# Interface edits in a minibinder against a Bacteroidota SCP domain-containing protein

The target was an SCP domain-containing protein from unclassified Bacteroidota.

Target sequence: MKQICLILTAVFLNLNFVYSQNNIQSEYCITKEEKELLQLINDYRKTKKLPSIKLSSELTKVAKIHANDLVDNQPIHGKCNMHSWSDKGKWKPCCYTDDHKNAKLMWSKPIELTNYKSNGYEIAFENSGGATPENALAGWKSSHGHNNVILEKGVFNKIGWKAIGISIKGEYALVWFGEIEDNFEDIDDCN

Starting binder sequence: QLPLELRERFIIAYDKYRDQFSERFGSIIRDPKLFKQRAHAYIAEELLKEFTLEELEEIVAAFSGDPDDDDGNDFAAALGEAVARARQ

Predicted complex (target, then binder):
């Protein structure tokens, strides 16, 4: 009887340990394309003598959660643009429109969904043929407002971005910029 | 650097008025330089309706000081001119 209880205890502990590791490793990862987009953005910033921005695990979580929502739940409808968040997830929904009613909800998604302790700023790109690092950056460079975010120009003058999060999924590329450092563990590469 | 709420209000308003201008005139004004000039003037006039003159002066100052940002300097000039007219 005592040896059977010890064997059952050991098997139980091993199963709990395996479940914990698998959940952590499978939640979020960075793809080759997403690393290419990061490199293209930082190379572009370097041509303007700006420092590279460090990849953030917390802002990348925000970008990936939002990209999944855009693809799976299609919150873009009517007046709700690409910065919108559906009512299908564990977050406060946001129809981002010109009336600014939900602006604080949109800017505060990093605080709501992660341990990042500041607002973030999202730039978004859509291409019906699929988002790529090159077409997303080209699109943002051609847009004065998006280009100003990347290059810290206009109202972003000397903001000093400390953190960047990236997701590319299907038709969408999303990038989040943050003003404070992300000191959490680095995000794992996808396989 | 602008106060956070002013920066965020401006971004939203700027994008709205730029999109309005593009929707109304994008198929009419074919010269890219003229289109941009007219867009800056339109946006500046619409901002006068939504922001105080003091707020707009902070925005003009934020766009100033980068000699390599021709578009930002052109917009700052257009907005500065609109503010100057409104103060007379």
């Amino acid at each position: 009887m005592k040896q059977i209880c010890l064997i059952l205890t050991a098997v139980f502990l091993n199963l709990n340990f395996v479940y914990s590791q698998n959940n952590i490793q499978s939640e979020y990862c960075i793809t080759k394309e997403e690393k290419e987009l990061l490199q293209l953005i930082n190379d572009y910033r370097k041509t303007k003598k700006l420092p590279s921005i460090k990849l953030s695990s917390e802002l990348t979580k925000v970008a990936k959660i939002h990209a999944n929502d855009l693809v799976d739940n299609q919150p873009i409808h009517g007046k709700c643009n690409m910065h919108s968040w559906s009512d299908k997830g564990k977050w406060k929904p946001c129809c981002y429109t010109d009336d600014h009613k939900n602006a604080k909800l949109m800017w505060s998604k990093p605080i709501e969904l992660t341990n990042y302790k500041s607002n973030g700023y999202e730039i978004a790109f859509e291409n019906s043929g699929g988002a790529t690092p090159e077409n997303a950056l080209a699109g943002w460079k051609s847009s004065h407002g998006h280009n100003n975010v990347i290059l810290e120009k206009g109202v972003f003058n000397k903001i000093g971005w400390k953190a960047i999060g990236i997701s590319i999924k299907g038709e969408y590329a999303l990038v989040w910029f943050g003003e404070i450092e992300d000191n959490f563990e680095d995000i794992d590469d996808c396989n | 650097q602008l106060p956070l709420e002013l920066r965020e209000r401006f971004i939203i308003a700027y994008d709205k008025y730029r999109d309005q201008f593009s929707e109304r005139f994008g198929s009419i004004i074919r010269d890219p330089k003229l289109f941009k000039q007219r867009a800056h003037a339109y946006i500046a006039e619409e901002l006068l309706k939504e922001f105080t003159l003091e707020e707009l002066e902070e925005i003009v100052a934020a766009f100033s000081g980068d000699p390599d940002d021709d578009d930002g300097n052109d917009f700052a000039a257009a907005l500065g001119e609109a503010v100057a007219r409104a103060r007379q």

All structures and effects on binding described here were predicted by computation, and none was measured.

## 1. L4→V/E8→G

The helix 1 pair L4→V/E8→G scored below the starting design, which remained the baseline. Binder L4 had only grazed target N119, whereas E8 had rested against target W107. The variant could not be placed reliably on the target. Glycine removes a side chain and tends to destabilize helices, making it the likelier cause, although the edits were not separated.

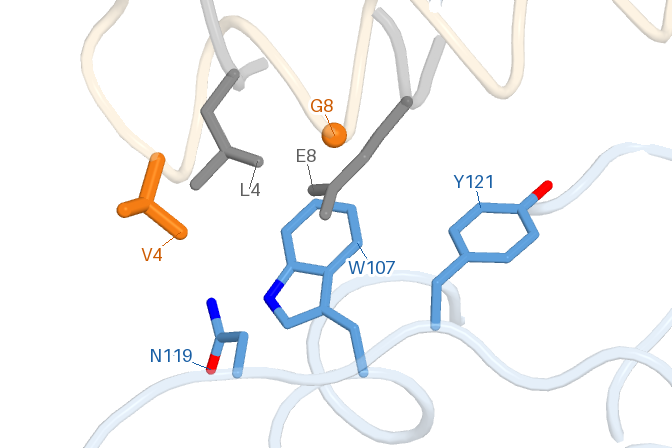
L4→V/E8→G near target W107, N119 and Y121, with old side chains in gray, new ones in orange and target residues in blue. In every panel, a dashed line is a polar contact in that particular model; only those that persist from model to model count as bonds in the text.

## 2. F63→L

In helix 3, F63→L was computed to be favorable and became the baseline. The phenylalanine had lain against target G154 and V155, while leucine only brushed these and N157. The binder shifted: its Y14 met target V155, and its D19 and D66 formed hydrogen bonds to target H100 and N157, respectively. Binder R7 lost target V155, and D66 lost its salt bridge to target K153. The smaller side chain may have allowed a better overall fit.

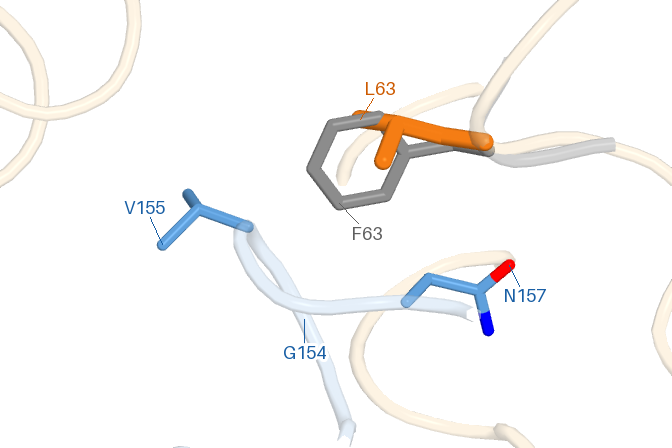
F63→L beside target G154, V155 and N157, with the old binder overlaid on the new pose.

## 3. F10→V

F10→V, in helix 1, scored far above the baseline and was kept. Close contact with target V155 became marginal, and binder D66 stopped resting against target K158. These losses do not explain the gain, though the aromatic ring may have been too bulky for this position.

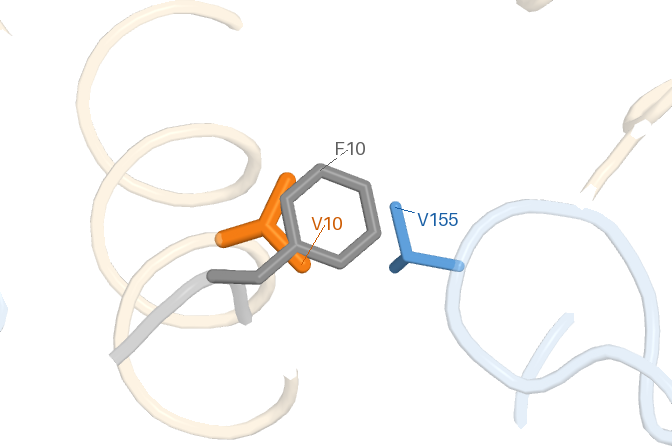
F10→V next to target V155.

## 4. Y14→K/K36→D

Combining Y14→K in helix 1 with K36→D in helix 2 was computed to be unfavorable, and the baseline stood. The tyrosine had covered target V155, but lysine found no lasting partner. At binder position 36, packing against target H144 gave way to a hydrogen bond. Binder D66 and D69 lost hydrogen bonds to target N157, as did binder D71 to target N148, while binder D19 approached the similarly charged target D98. Lost nonpolar cover, broken bonds and repulsion could all have contributed.

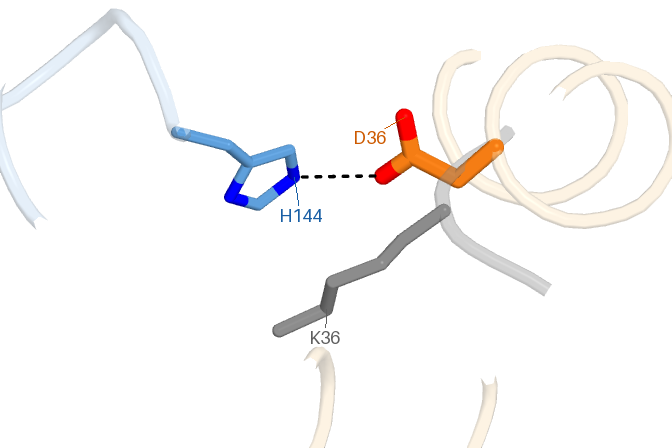
K36→D next to target H144.

## 5. K36→Q

On its own, K36→Q scored above the baseline and was carried forward. Glutamine preserved the packing of helix 2 against target H144 and added a hydrogen bond to it. A neutral amide can donate or accept such a bond, which plausibly suited histidine better than a positive charge did.

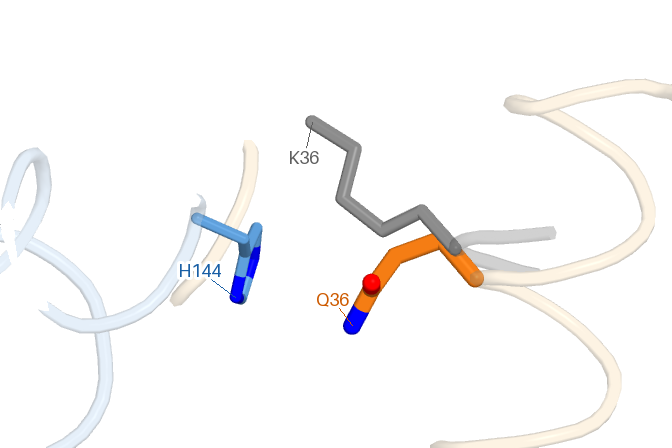
K36→Q beside target H144.

## 6. I12→T

The helix 1 edit I12→T scored below the baseline and was dropped. Isoleucine had spanned target H100, A103, K104 and W107; threonine reached only H100, albeit with a hydrogen bond. The binder moved, gaining contacts near its N-terminus, but its R7 lost the salt bridge to target E179 and its I11 left target W107 and V155. Threonine was probably too small to cover this patch.

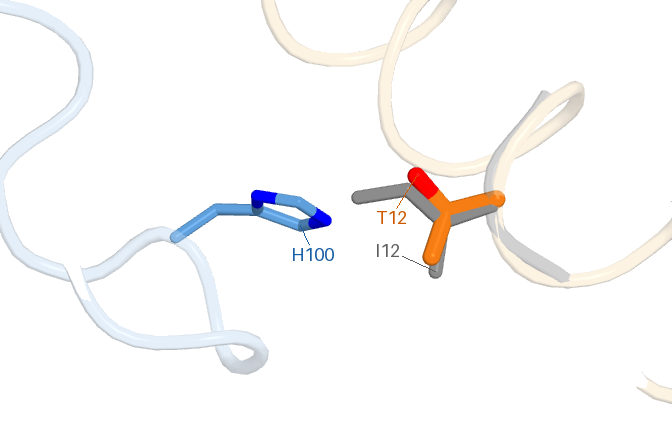
I12→T beside target H100, with the old binder overlaid on the new pose.

## 7. R7→N/D66→E

R7→N/D66→E was computed to be strongly unfavorable and was not kept. In helix 1, R7 had lain along target I159 and paired with target E179, both of which the short, neutral asparagine scarcely reached. At binder loop position 66, glutamate retained the salt bridge to target K158 but lost the hydrogen bond to target N157. Removing the arginine seems the larger disruption, though this step did not isolate it.

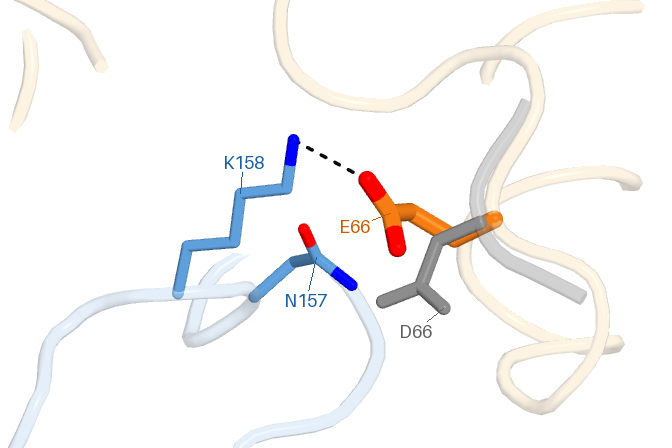
D66→E near target N157 and K158.

## 8. D70→K/D71→I

With D70→K/D71→I in helix 4, the design scored far below the baseline and was discarded. Binder D70 had formed a salt bridge with target K153, and D71 had hydrogen-bonded to target H144 and N148. No dependable arrangement of the complex emerged after the edits. Lysine would be expected to repel target K153, and an isoleucine side chain cannot form hydrogen bonds, so either edit could have been responsible.

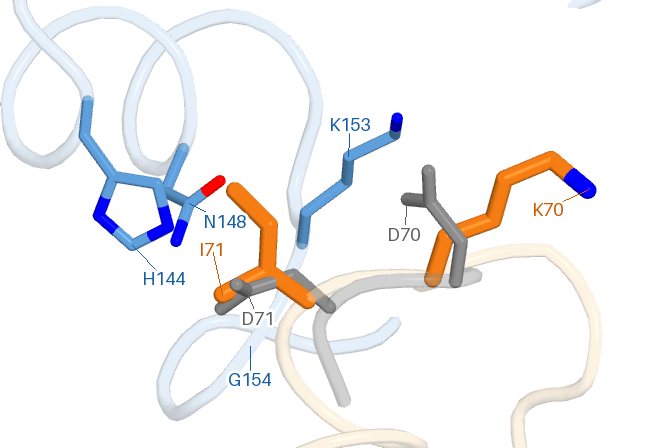
D70→K/D71→I near target H144, N148, K153 and G154, with the variant overlaid on the baseline pose.

## 9. D15→S/D69→Q

D15→S/D69→Q was computed to be unfavorable, leaving the baseline in place. Serine in helix 1 maintained contact with target H100. In the binder loop, glutamine kept the aspartate's contacts with target K153, G154 and N157 and added a hydrogen bond to the backbone of target E152. Binder R18 engaged target H144, but Q36 lost its packing there and D66 its hydrogen bond to target N157. Removing negative charge near target K153 may have outweighed the additions, although the contacts did not settle the cause.

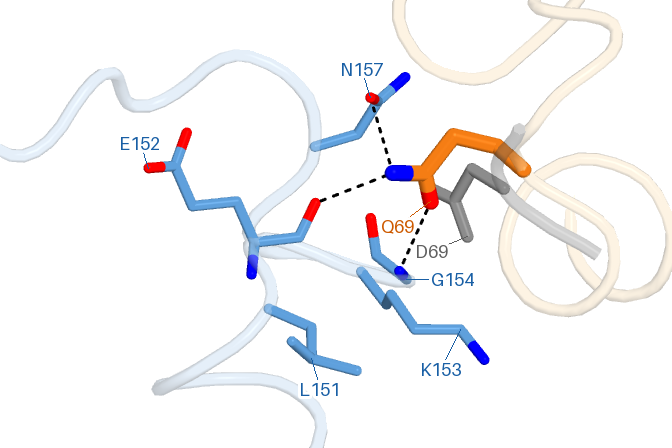
D69→Q among target L151, E152, K153, G154 and N157.

## 10. K16→E

K16→E scored about level with the baseline and was not adopted. Either side chain at this helix 1 position only skimmed target D99 and H100, and a new contact between binder R18 and target H144 brought no evident benefit. The position was probably too peripheral for its charge to matter.

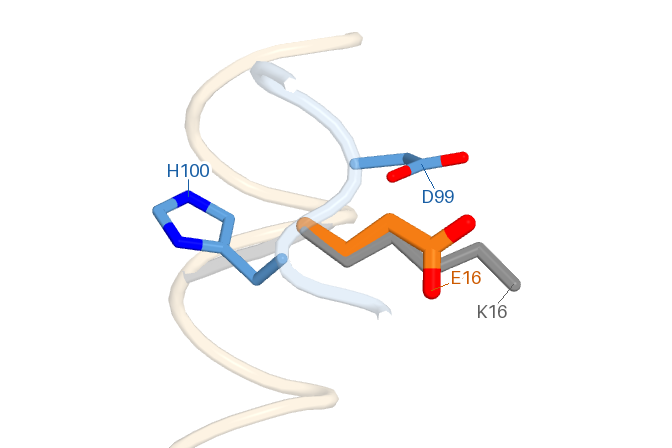
K16→E near target D99 and H100.

## 11. D15→E/R18→Y

Together, the helix 1 edits D15→E/R18→Y scored above the baseline and replaced it. The longer glutamate stayed against target H100 and reached target Y121 with a hydrogen bond. Tyrosine settled against target H144, which arginine had hardly contacted, while binder Q36 gave up its packing there. Either the added reach or an aromatic ring beside the histidine could have helped.

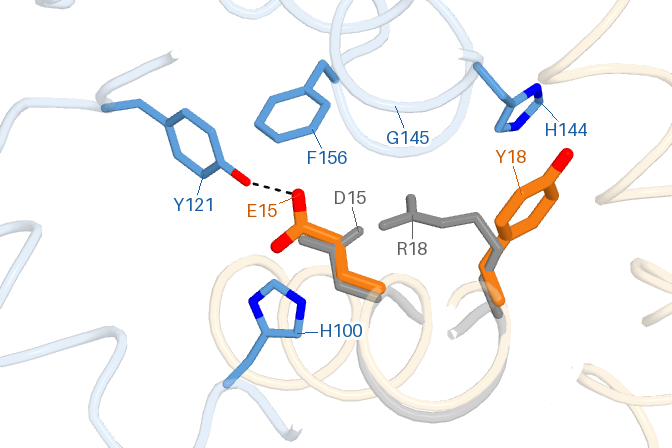
D15→E/R18→Y with target H100, Y121, H144, G145 and F156.

## 12. I12→Q/E46→K

I12→Q/E46→K was computed to be roughly neutral, so the baseline was retained. Glutamine kept isoleucine's contacts with target A103 and W107 and hydrogen-bonded to the backbone of target H100, although binder I11 lost W107. Position 46, in helix 2, had no persistent target partner before or after. Compared with threonine in step 6, this suggested that reach mattered more than strict hydrophobicity at position 12.

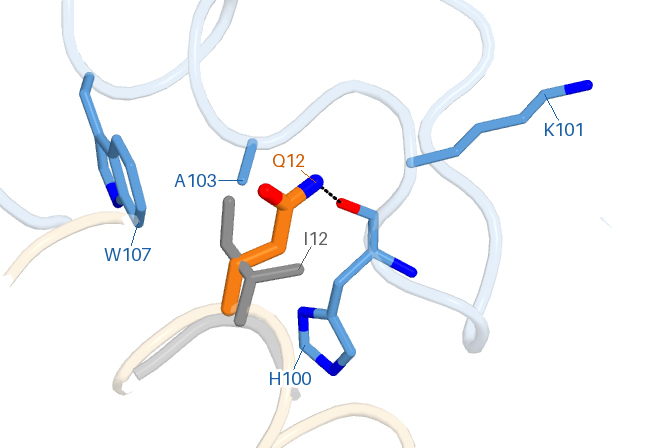
I12→Q among target H100, K101, A103 and W107.

## 13. D19→Y

D19→Y, in helix 1, scored on a par with the baseline and was set aside. Aspartate's hydrogen bond to target H100 was replaced by one from tyrosine to target D98, along with packing there. The two arrangements appeared to be of similar value.

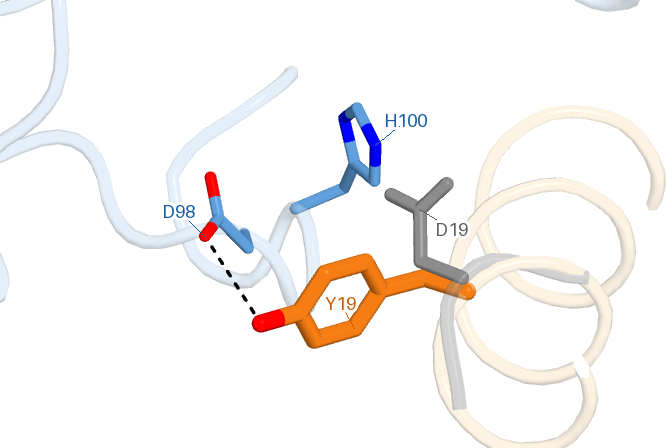
D19→Y near target D98 and H100.

## 14. V10→L

Little computed change followed V10→L, and valine stayed in helix 1. Leucine made fuller contact with target V155, but binder F75 lost its own, possibly cancelling any gain. Alongside step 3, this suggested that the position suited aliphatic side chains better than a phenyl ring.

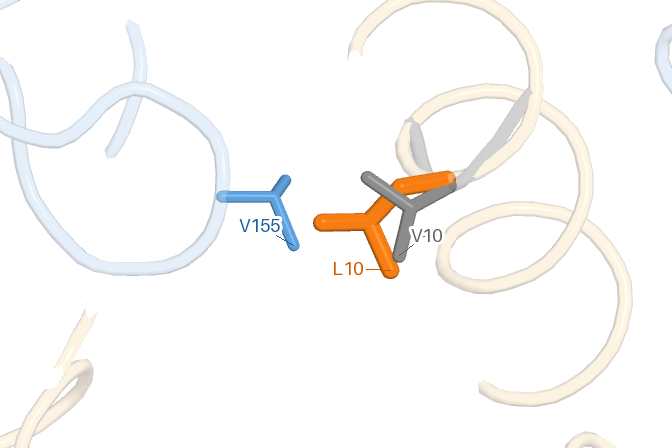
V10→L next to target V155.

## 15. E15→M

E15→M scored about the same as the baseline and was not retained. Methionine still lay against target H100 but lacked the hydrogen bond to target Y121, and binder Q36 and D71 lost theirs to target H144. The bond to Y121 therefore seemed dispensable to the gain in step 11.

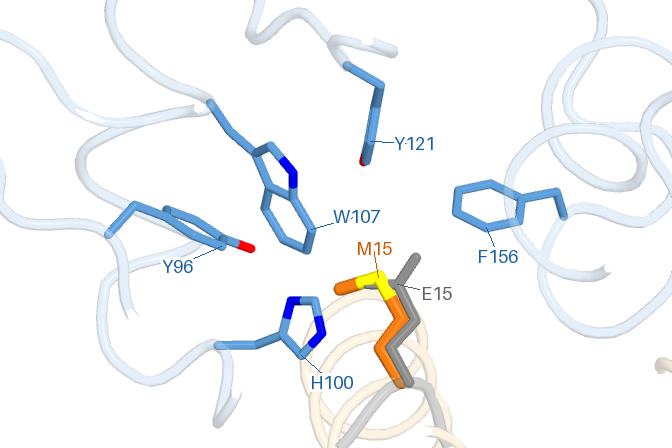
E15→M among target Y96, H100, W107, Y121 and F156.

## 16. Y18→E

Y18→E was computed to be essentially neutral, and the baseline held. Glutamate hydrogen-bonded to target H144 in place of tyrosine's packing, while binder Q36 made the opposite switch. The two positions appeared able to trade roles, so an aromatic ring was not required.

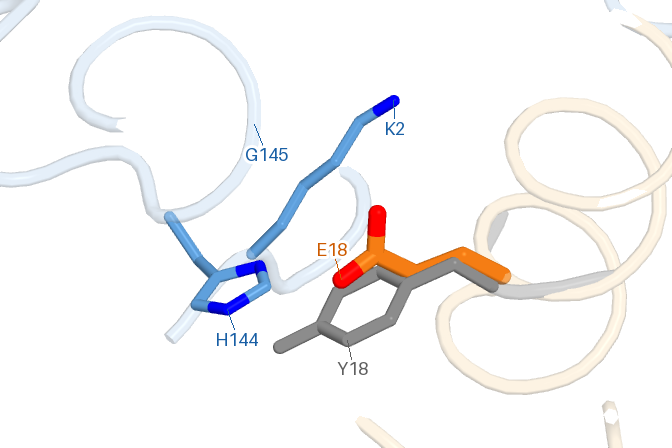
Y18→E with target K2, H144 and G145.

## The best design and what the target favors

The best design came from step 11 and carried F10→V/D15→E/R18→Y/K36→Q/F63→L. It scored far above the start, and its interface was predicted with confidence.

Final binder sequence: QLPLELRERVIIAYEKYYDQFSERFGSIIRDPKLFQQRAHAYIAEELLKEFTLEELEEIVAALSGDPDDDDGNDFAAALGEAVARARQ

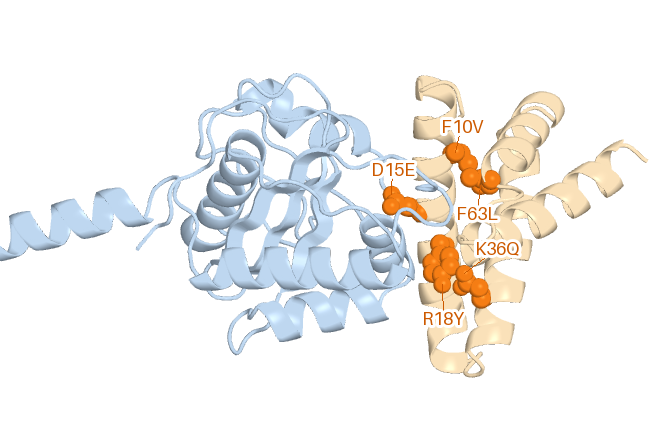
The final complex, with the target in pale blue, the binder in pale orange and side chains that differ from the start as orange spheres.

The predictions favored a nonpolar surround for target V155, supplied by binder I11, Y14, L63 and F75, with valine or leucine at position 10. Binder position 12 did best with a side chain long enough to reach target A103 and W107, and position 36 with glutamine beside target H144.

Around this center, they favored complementary charges and hydrogen bonds. Binder R7 paired with target E179, and binder E5 and E8 with target K104. The binder's acidic D66, D69, D70 and D71 together engaged target H144, N148, K153, N157 and K158. Binder positions 15, 16, 18 and 19 each tolerated a quite different side chain.

The predictions disfavored phenylalanine at binder positions 10 and 63 and threonine at 12. On the less certain evidence of paired edits, they also argued against glycine at 8, lysine at 14 and, most strongly, removing R7 or the acidic pair D70 and D71.